# Recognition of a HicB antitoxin by a minibinder

A lone tryptophan marks the binding site on this bacterial HicB family antitoxin, part of a type II toxin-antitoxin system. It sits in a loop just beyond a helix, which shares the site with neighbouring strands and acidic loops. All structures and outcomes here are computed rather than measured, and real binding may differ.

Target sequence: MIYAYPCELKPDEDGGLVALFPDVPEAITGGKDRTEALTMAEDALATALVGYVHAQWEIPTPSQPGASQELVAVPTVLAAKLALYSAMREQRISSGELANRLRISESAVQKLIDSERNSPIAQVQKALQVVGRSMMVEVNAVRESERRREPASSPGDKNADTNYV

The starting minibinder has 85 residues: SDKELDKKIDEAVDEVFEELKKKKSVTVIIKTKKPNALVYFKLGRKLIKRNKENKGFRIAGVSNESSEKEDGLRTITFKFKRIKN

The two are predicted to dock like this:
């Protein structure tokens, strides 16, 4: 599975844009222009998918993008952790069993499976291997106007407690 | 408790749909010790259901903001707007 989701930008009534994800309908946000709306959409997508983990729901499968839709990628470490969550959920593997397979403490596993904690990608990749998953990385070009875009930030850092990685 | 959060979310969703009959946007505030991502998810699930039932207009959340006060109590602020069907 590639953790990139189709996003649709629609005009709002005030000259800005609303960002919608057909596969992750809980991730609704917006911005004054395309650049801001996409920045906010990345954060909204990440926040919503962490919400799926908290609720213990299956992570939605991305659809193919339509002609007018743009793909928004989940941040890399979070995507790896979502894949780990999905594999453990599907296989009914506990944190204790993962700790045994990795030969590490259960407290160290709790950090790896916590979608709100950052972890070295190599550690998450090792955890994926012991549950029968391999990772592939795809890197795509972005539009020139998007090369200097920063992640969404306040007023007051709207996602201040959303360090989803 | 999860029951207390669910009640607050139900009340907030009811307020959103009533206020947006009259206004172009509305802000609601939820105070809870629960994680922001869980609140965002539960709120979104309720809005999806209400949007399917509401034939006059649809509702989109256009921002959320959270701040944590002492003892882990969070104040989570959501802004909503109407969108075209």
């Amino acid at each position: 599975m590639i953790y990139a989701y189709p996003c649709e930008l629609k005009p709002d009534e005030d000259g800005g844009l609303v960002a919608l994800f057909p596969d992750v309908p809980e991730a609704i946000t917006g911005g004054k222009d395309r650049t801001e709306a996409l920045t906010m959409a990345e954060d909204a997508l990440a926040t919503a998918l962490v919400g799926y983990v908290h609720a213990q729901w299956e992570i939605p499968t991305p659809s193919q993008p339509g002609a007018s839709q743009e793909l928004v990628a989940v941040p890399t470490v979070l995507a790896a952790k979502l894949a780990l969550y999905s594999a453990m959920r599907e296989q009914r593997i506990s944190s204790g069993e993962l700790a045994n397979r990795l030969r590490i403490s259960e407290s160290a596993v709790q950090k790896l499976i916590d979608s709100e904690r950052n972890s070295p990608i190599a550690q998450v990749q090792k955890a994926l291997q012991v549950v029968g998953r391999s990772m592939m990385v795809e890197v795509n070009a972005v539009r020139e106007s998007e090369r200097r875009r920063e992640p969404a930030s306040s007023p007051g850092d709207k996602n201040a407690d959303t360090n989803y990685v | 408790s999860d029951k207390e959060l669910d009640k607050k979310i139900d009340e907030a969703v009811d307020e959103v749909f009533e206020e947006l009959k009259k206004k172009k946007s509305v802000t609601v505030i939820i105070k809870t010790k629960k994680p922001n991502a869980l609140v965002y998810f539960k709120l979104g699930r309720k809005l999806i259901k209400r949007n399917k039932e509401n034939k006059g207009f649809r509702i989109a959340g256009v921002s959320n903001e959270s701040s944590e006060k002492e003892d882990g109590l969070r104040t989570i602020t959501f802004k909503f707007k109407r969108i075209k069907n």

Each variant mutates the template, meaning the best binder so far, and is compared with it.

## 1. Asparagine 36 to phenylalanine, alanine 60 to isoleucine

Asn36, in the binder's second helix, grazes target Thr47, while Ala60, in its second strand, rests against target Val18. The mutant complex is predicted to be tighter, and this variant becomes the template.

Phe36 lies against Thr47, and Ile60 spans target Val18 and Ile28. The binder shifts: its Leu38 gains target Ala55, its Tyr40 leaves target Ala27, and hydrogen bonds to the target backbone at Ile28 and Thr29 disappear. Greater nonpolar burial may outweigh these losses, though neither mutation can be credited alone.

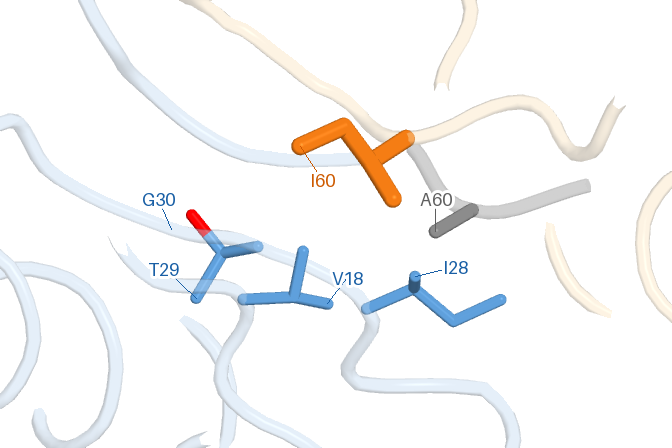
Alanine 60 (gray) to isoleucine (orange), with target Val18, Ile28, Thr29 and Gly30 in blue. Dashes in these pictures mark polar contacts in a single prediction; the description keeps to bonds found in a majority of the models.

## 2. Glycine 61 to arginine

Gly61, in the second strand, only skims target Ile28, Thr29 and Gly30. According to the structural model, arginine increases binding, and it is carried forward.

Its side chain hydrogen-bonds to the backbone of target Glu26, and its backbone to target Thr29. A long donor apparently reaches a carbonyl that glycine cannot.

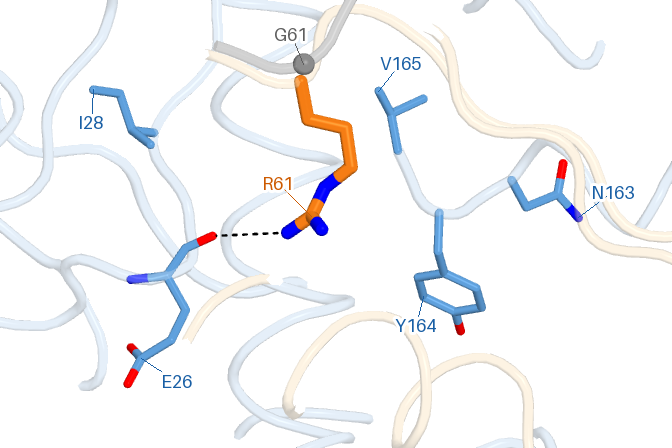
Glycine 61 to arginine, with target Glu26 and Ile28.

## 3. Phenylalanine 41 to methionine, asparagine 64 to alanine

Phe41, in the second helix, nestles among target Glu26, Gly51, Tyr52, Ala55 and the lone tryptophan, Trp57. Asn64, in the second strand, brushes the target's tail at Thr162 and Val165. Introducing both mutations is expected to leave binding intact, and the template stands.

Met41 trades target Ala55 for Ala48, while Ala64 has no lasting partner. A flexible nonpolar chain seems able to replace the ring.

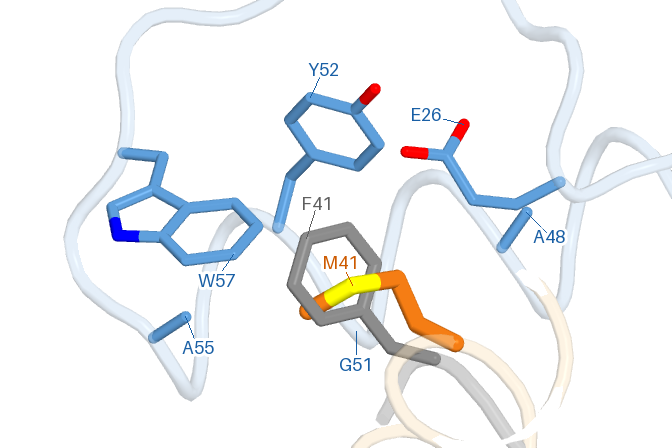
Phenylalanine 41 to methionine, with target Ala48, Tyr52, Ala55 and Trp57.

## 4. Serine 1 to methionine

Ser1, at the binder's amino terminus, has no stable target contact. The computed effect on binding is flat, so the template is unchanged. Methionine also finds no partner, which probably explains the indifference.

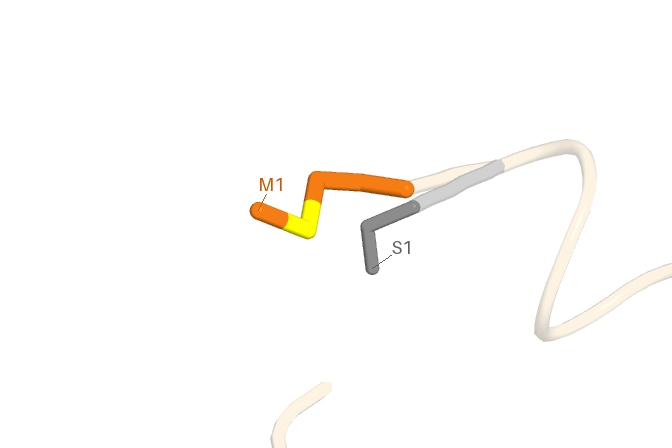
Serine 1 to methionine, with no target residue near enough to draw.

## 5. Arginine 58 to methionine, asparagine 64 to alanine

In the second strand, Arg58 lightly meets target Leu20 and Ile28, and Asn64 brushes the target's tail. The modelled complex is likely tighter with these mutations, and both join the template.

Met58 merely grazes Ile28, and Ala64 makes no persistent contact, so the contacts do not explain the gain. Reduced repulsion is conceivable, since Arg58 lies near target Lys10 in the starting design.

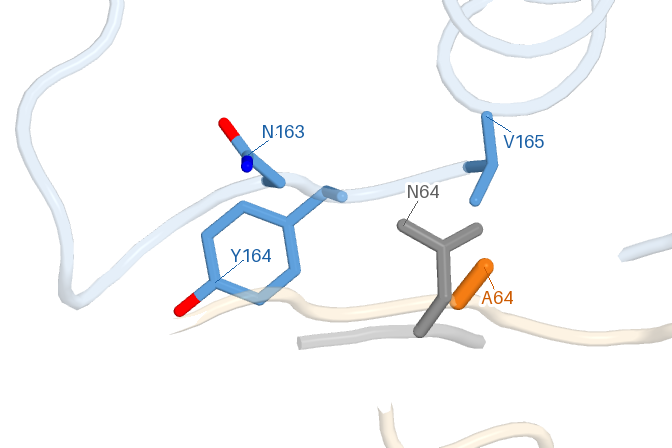
Asparagine 64 to alanine, with target Asn163, Tyr164 and Val165.

## 6. Aspartate 14 to glutamate

Binder Asp14, in the first helix, does not engage the target. According to the model, the mutation leaves binding unaffected, and it is not retained. Glutamate keeps the charge and likewise stays out of the interface.

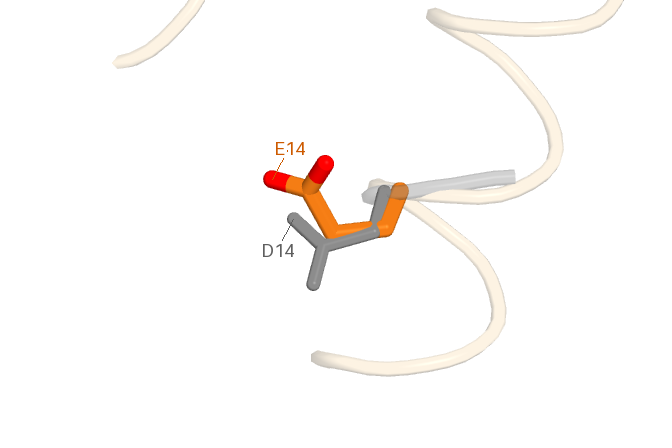
Aspartate 14 to glutamate, with no target residue near enough to draw.

## 7. Tyrosine 40 to asparagine, valine 62 to tyrosine

Tyr40, in the second helix, covers target Ala44, Thr47 and Ala48. Val62, in the second strand, skims target Thr29, Gly30 and Met40. Introducing the pair is expected to lower binding sharply, and the template stands.

Asn40 keeps only Thr47, Tyr62 grazes Thr29, and binder Lys81 loses its salt bridge to target Asp14. Uncovering the target's helical alanines is a plausible cause, although Tyr62 may contribute.

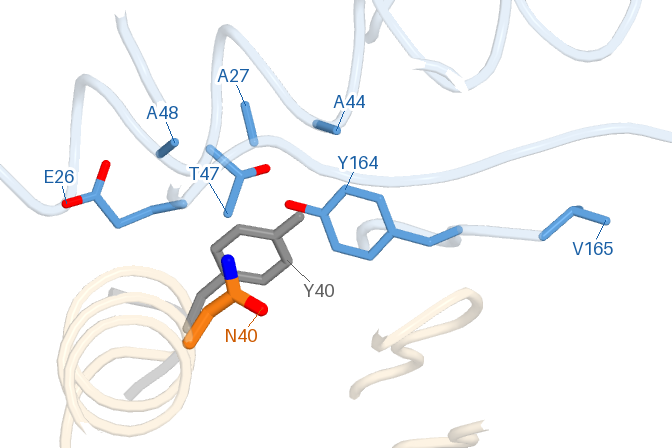
Tyrosine 40 to asparagine, with target Ala44, Thr47 and Ala48.

## 8. Phenylalanine 36 to leucine, serine 66 to tryptophan

Phe36 leans on target Thr47, while Ser66, in the second strand, has no regular partner. The computed outcome is negative for binding, and neither mutation is kept.

Leu36 leaves Thr47 and only brushes target Glu116, and Trp66 adds no stable contact. Losing the ring's broad face probably accounts for the decline.

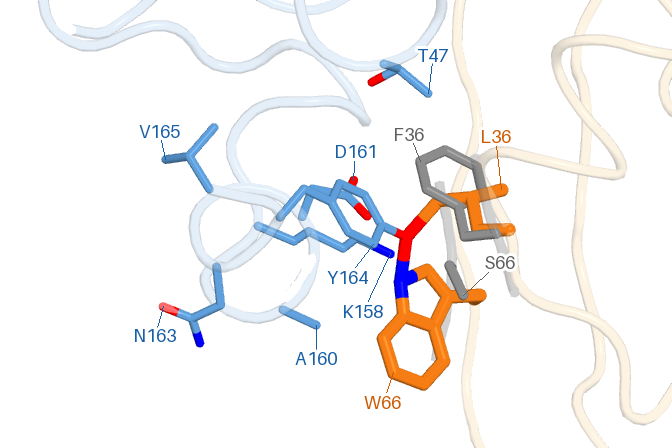
Phenylalanine 36 to leucine and serine 66 to tryptophan, with target Thr47 and tail residues including Tyr164.

## 9. Phenylalanine 36 to aspartate, leucine 38 to phenylalanine

In the second helix, Phe36 and Leu38 meet target Thr47 and His54, respectively. The mutant complex is predicted to be far looser, so the template remains.

Phe38 preserves the His54 contact, but Asp36 holds nothing. Replacing a nonpolar contact with an unpaired charge looks the likelier cause.

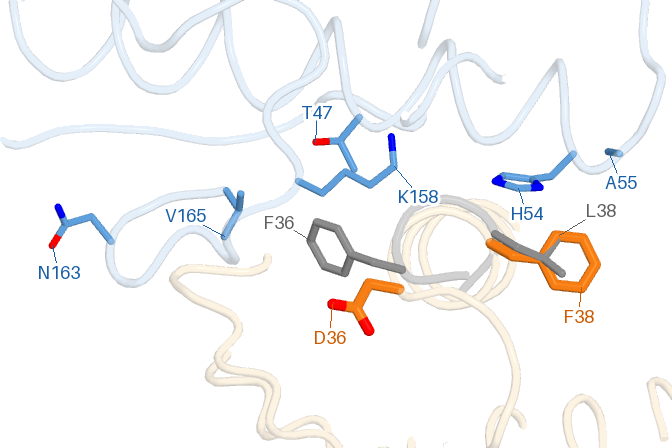
Leucine 38 to phenylalanine and phenylalanine 36 to aspartate, with target Thr47, His54 and Ala55.

## 10. Arginine 45 to leucine, serine 66 to tyrosine

Arg45, in the second helix, lies along target Trp57 and Glu26, forming a salt bridge with the latter. Binder Ser66 is unengaged. According to the model, these mutations decrease binding, and both are dropped.

Leu45 touches the same residues but cannot pair with the acid. That loss presumably outweighs a new hydrogen bond from Tyr66 to target Asn163.

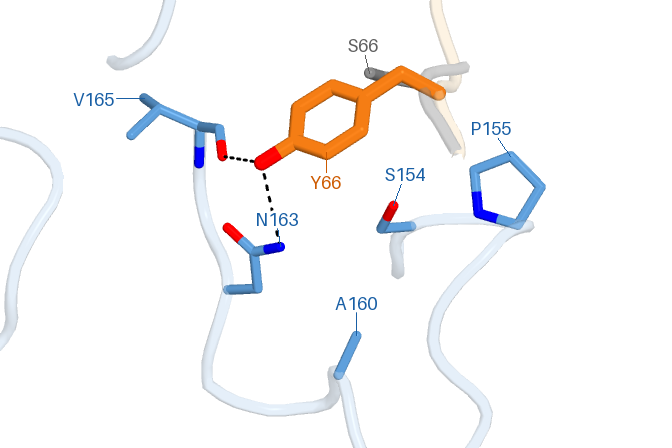
Serine 66 to tyrosine, with target Pro155, Ala160, Asn163 and Val165.

## 11. Leucine 38 to phenylalanine

Leu38 sits against target His54. Introducing phenylalanine alone is expected to leave binding about the same, so leucine stays.

The ring contacts both His54 and target Ala55 without evident benefit. Its neutrality points to Asp36 as the main liability in variant 9.

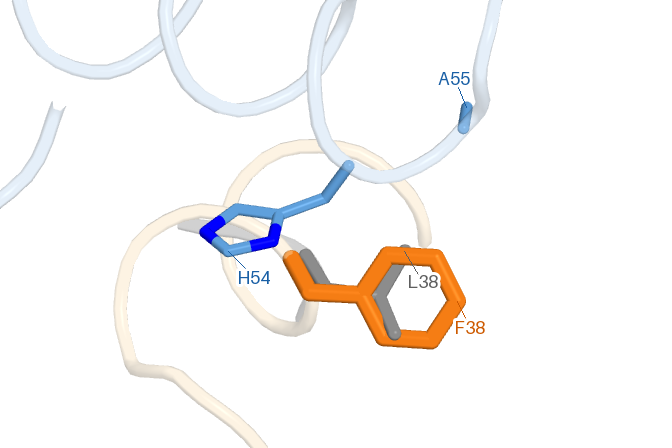
Leucine 38 to phenylalanine, with target His54 and Ala55.

## 12. Phenylalanine 41 to lysine, glutamate 68 to methionine

Phe41 occupies the pocket beside target Trp57, whereas Glu68, in the second strand, has no settled contact. The computed outcome is strongly negative for binding, and the template holds.

Lys41 gains a salt bridge to target Glu26 but loses Ala55, and Met68 remains unengaged. Since methionine appears tolerated at position 41 without Ala55, the likely cost is stripping water from a charge in a largely nonpolar pocket.

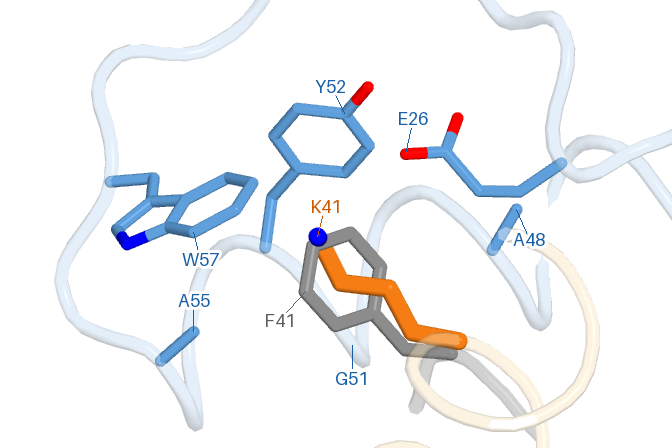
Phenylalanine 41 to lysine, with target Glu26, Tyr52, Ala55 and Trp57.

## 13. Leucine 38 to tyrosine

The template's Leu38 contacts target His54. The complex bearing tyrosine is predicted to be about as tight, and the mutation is set aside.

Like phenylalanine, Tyr38 reaches target Ala55 as well. The position seems to have room for a ring without rewarding one.

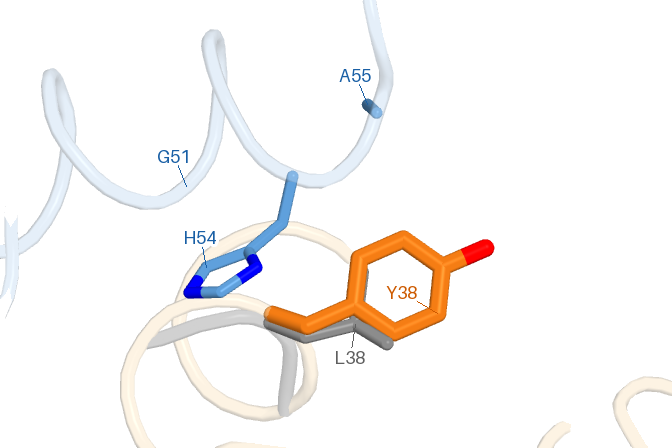
Leucine 38 to tyrosine, with target Gly51, His54 and Ala55.

## 14. Phenylalanine 36 to glutamine, arginine 61 to histidine

Phe36 covers target Thr47, and Arg61 hydrogen-bonds to target Glu26 and Thr29. In the structural model, the pair decreases binding, leaving the template in place.

Gln36 only skims target Tyr164, while His61 stays near arginine's partners without bonding to them. Either loss could explain the result.

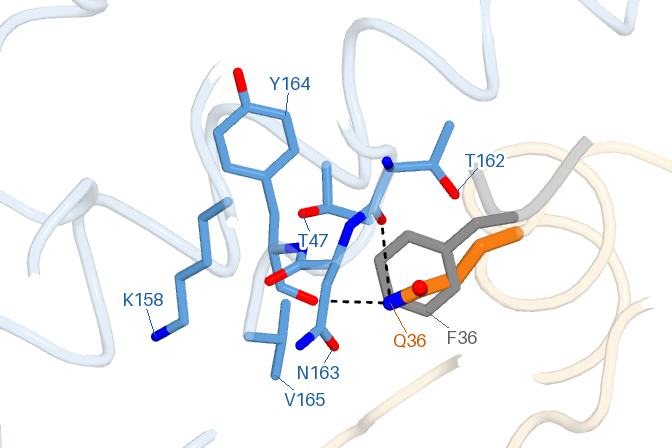
Phenylalanine 36 to glutamine, with target Thr47 and Tyr164.

## 15. Tyrosine 40 to isoleucine, glutamate 65 to serine

Tyr40 spans target Ala44, Thr47 and Ala48, while Glu65, in the second strand, lacks a consistent partner. Introducing these mutations is expected to lower binding greatly, and neither is adopted.

Ile40 retains only Thr47, Ser65 grazes target Asn163, and binder Arg61 loses its bond to the target's Glu26 backbone. Isoleucine and asparagine both abandon the alanines, suggesting that position 40 needs reach and that hydrophobicity is insufficient.

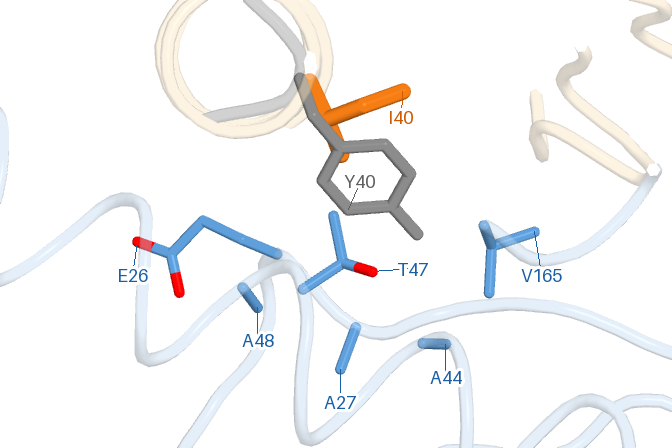
Tyrosine 40 to isoleucine, with target Ala44, Thr47 and Ala48.

## 16. Arginine 61 to methionine

Arg61 bonds to the target's Glu26 backbone through its side chain, and to target Thr29 through its main chain. The computed outcome is negative for binding, so arginine stays.

Met61 keeps only the Thr29 bond. This single mutation suggests that arginine's donor group matters beyond its length.

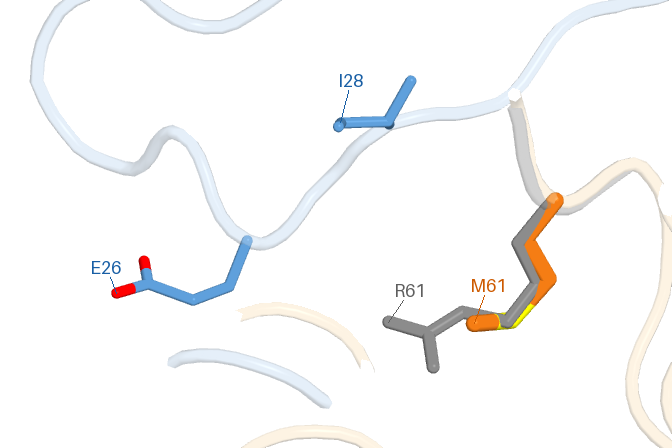
Arginine 61 to methionine, with target Glu26 and Ile28.

## 17. Arginine 45 to methionine

Arg45 rests against target Trp57 and pairs with target Glu26. The complex bearing methionine is predicted to be looser, and the template is retained.

Met45 touches both residues but lacks the salt bridge. Leucine shows the same pattern, so the charge probably supplies what nonpolar contact cannot.

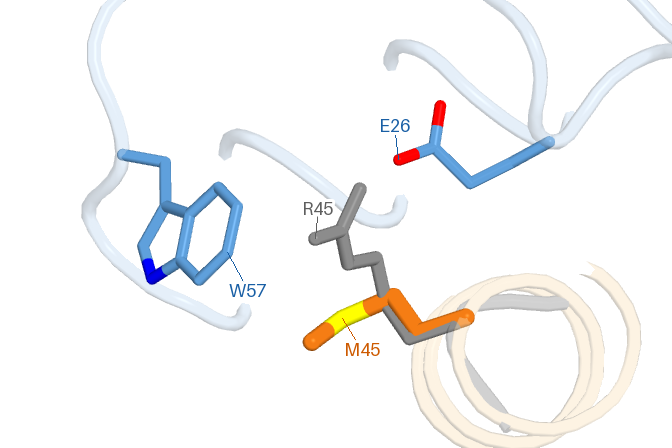
Arginine 45 to methionine, with target Glu26 and Trp57.

## What the target wants

The best design is variant 5, which carries Phe36, Met58, Ile60, Arg61 and Ala64. It is predicted to bind far better than the starting design, with a confidently modelled interface.

Final sequence: SDKELDKKIDEAVDEVFEELKKKKSVTVIIKTKKPFALVYFKLGRKLIKRNKENKGFMIIRVSAESSEKEDGLRTITFKFKRIKN

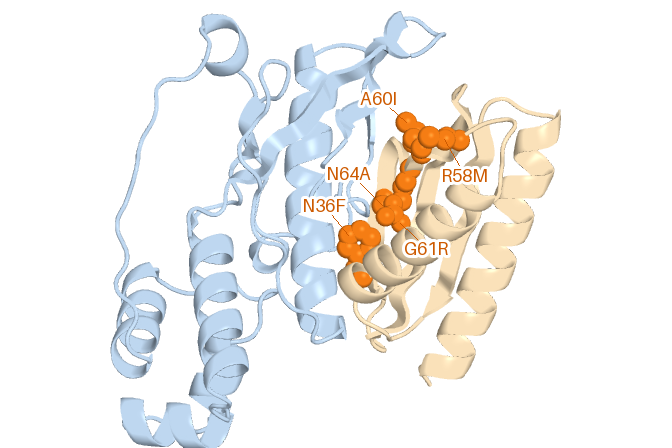
The final complex, with the target pale blue, the binder pale orange and side chains that differ from the start as orange spheres.

The predictions favor broad nonpolar side chains from the binder's second helix against the target helix: phenylalanine at 36, tyrosine at 40, and phenylalanine or methionine at 41. Position 38 accepts leucine, phenylalanine or tyrosine, and isoleucine at 60 appears to suit target Val18 and Ile28. Except at 38, these preferences are inferred from paired mutations.

Around target Glu26, the predictions favor arginine at 45 for the carboxylate and arginine at 61 for the backbone. Binder Lys24 and Lys81 complement the target's acidic loop at Asp12 and Asp14, though their importance is untested.

The changes to avoid are smaller or polar replacements for the rings at 36 and 40, a charge at 41, and removal of either arginine. Mutations away from the interface, at binder positions 1 and 14, bring no predicted gain.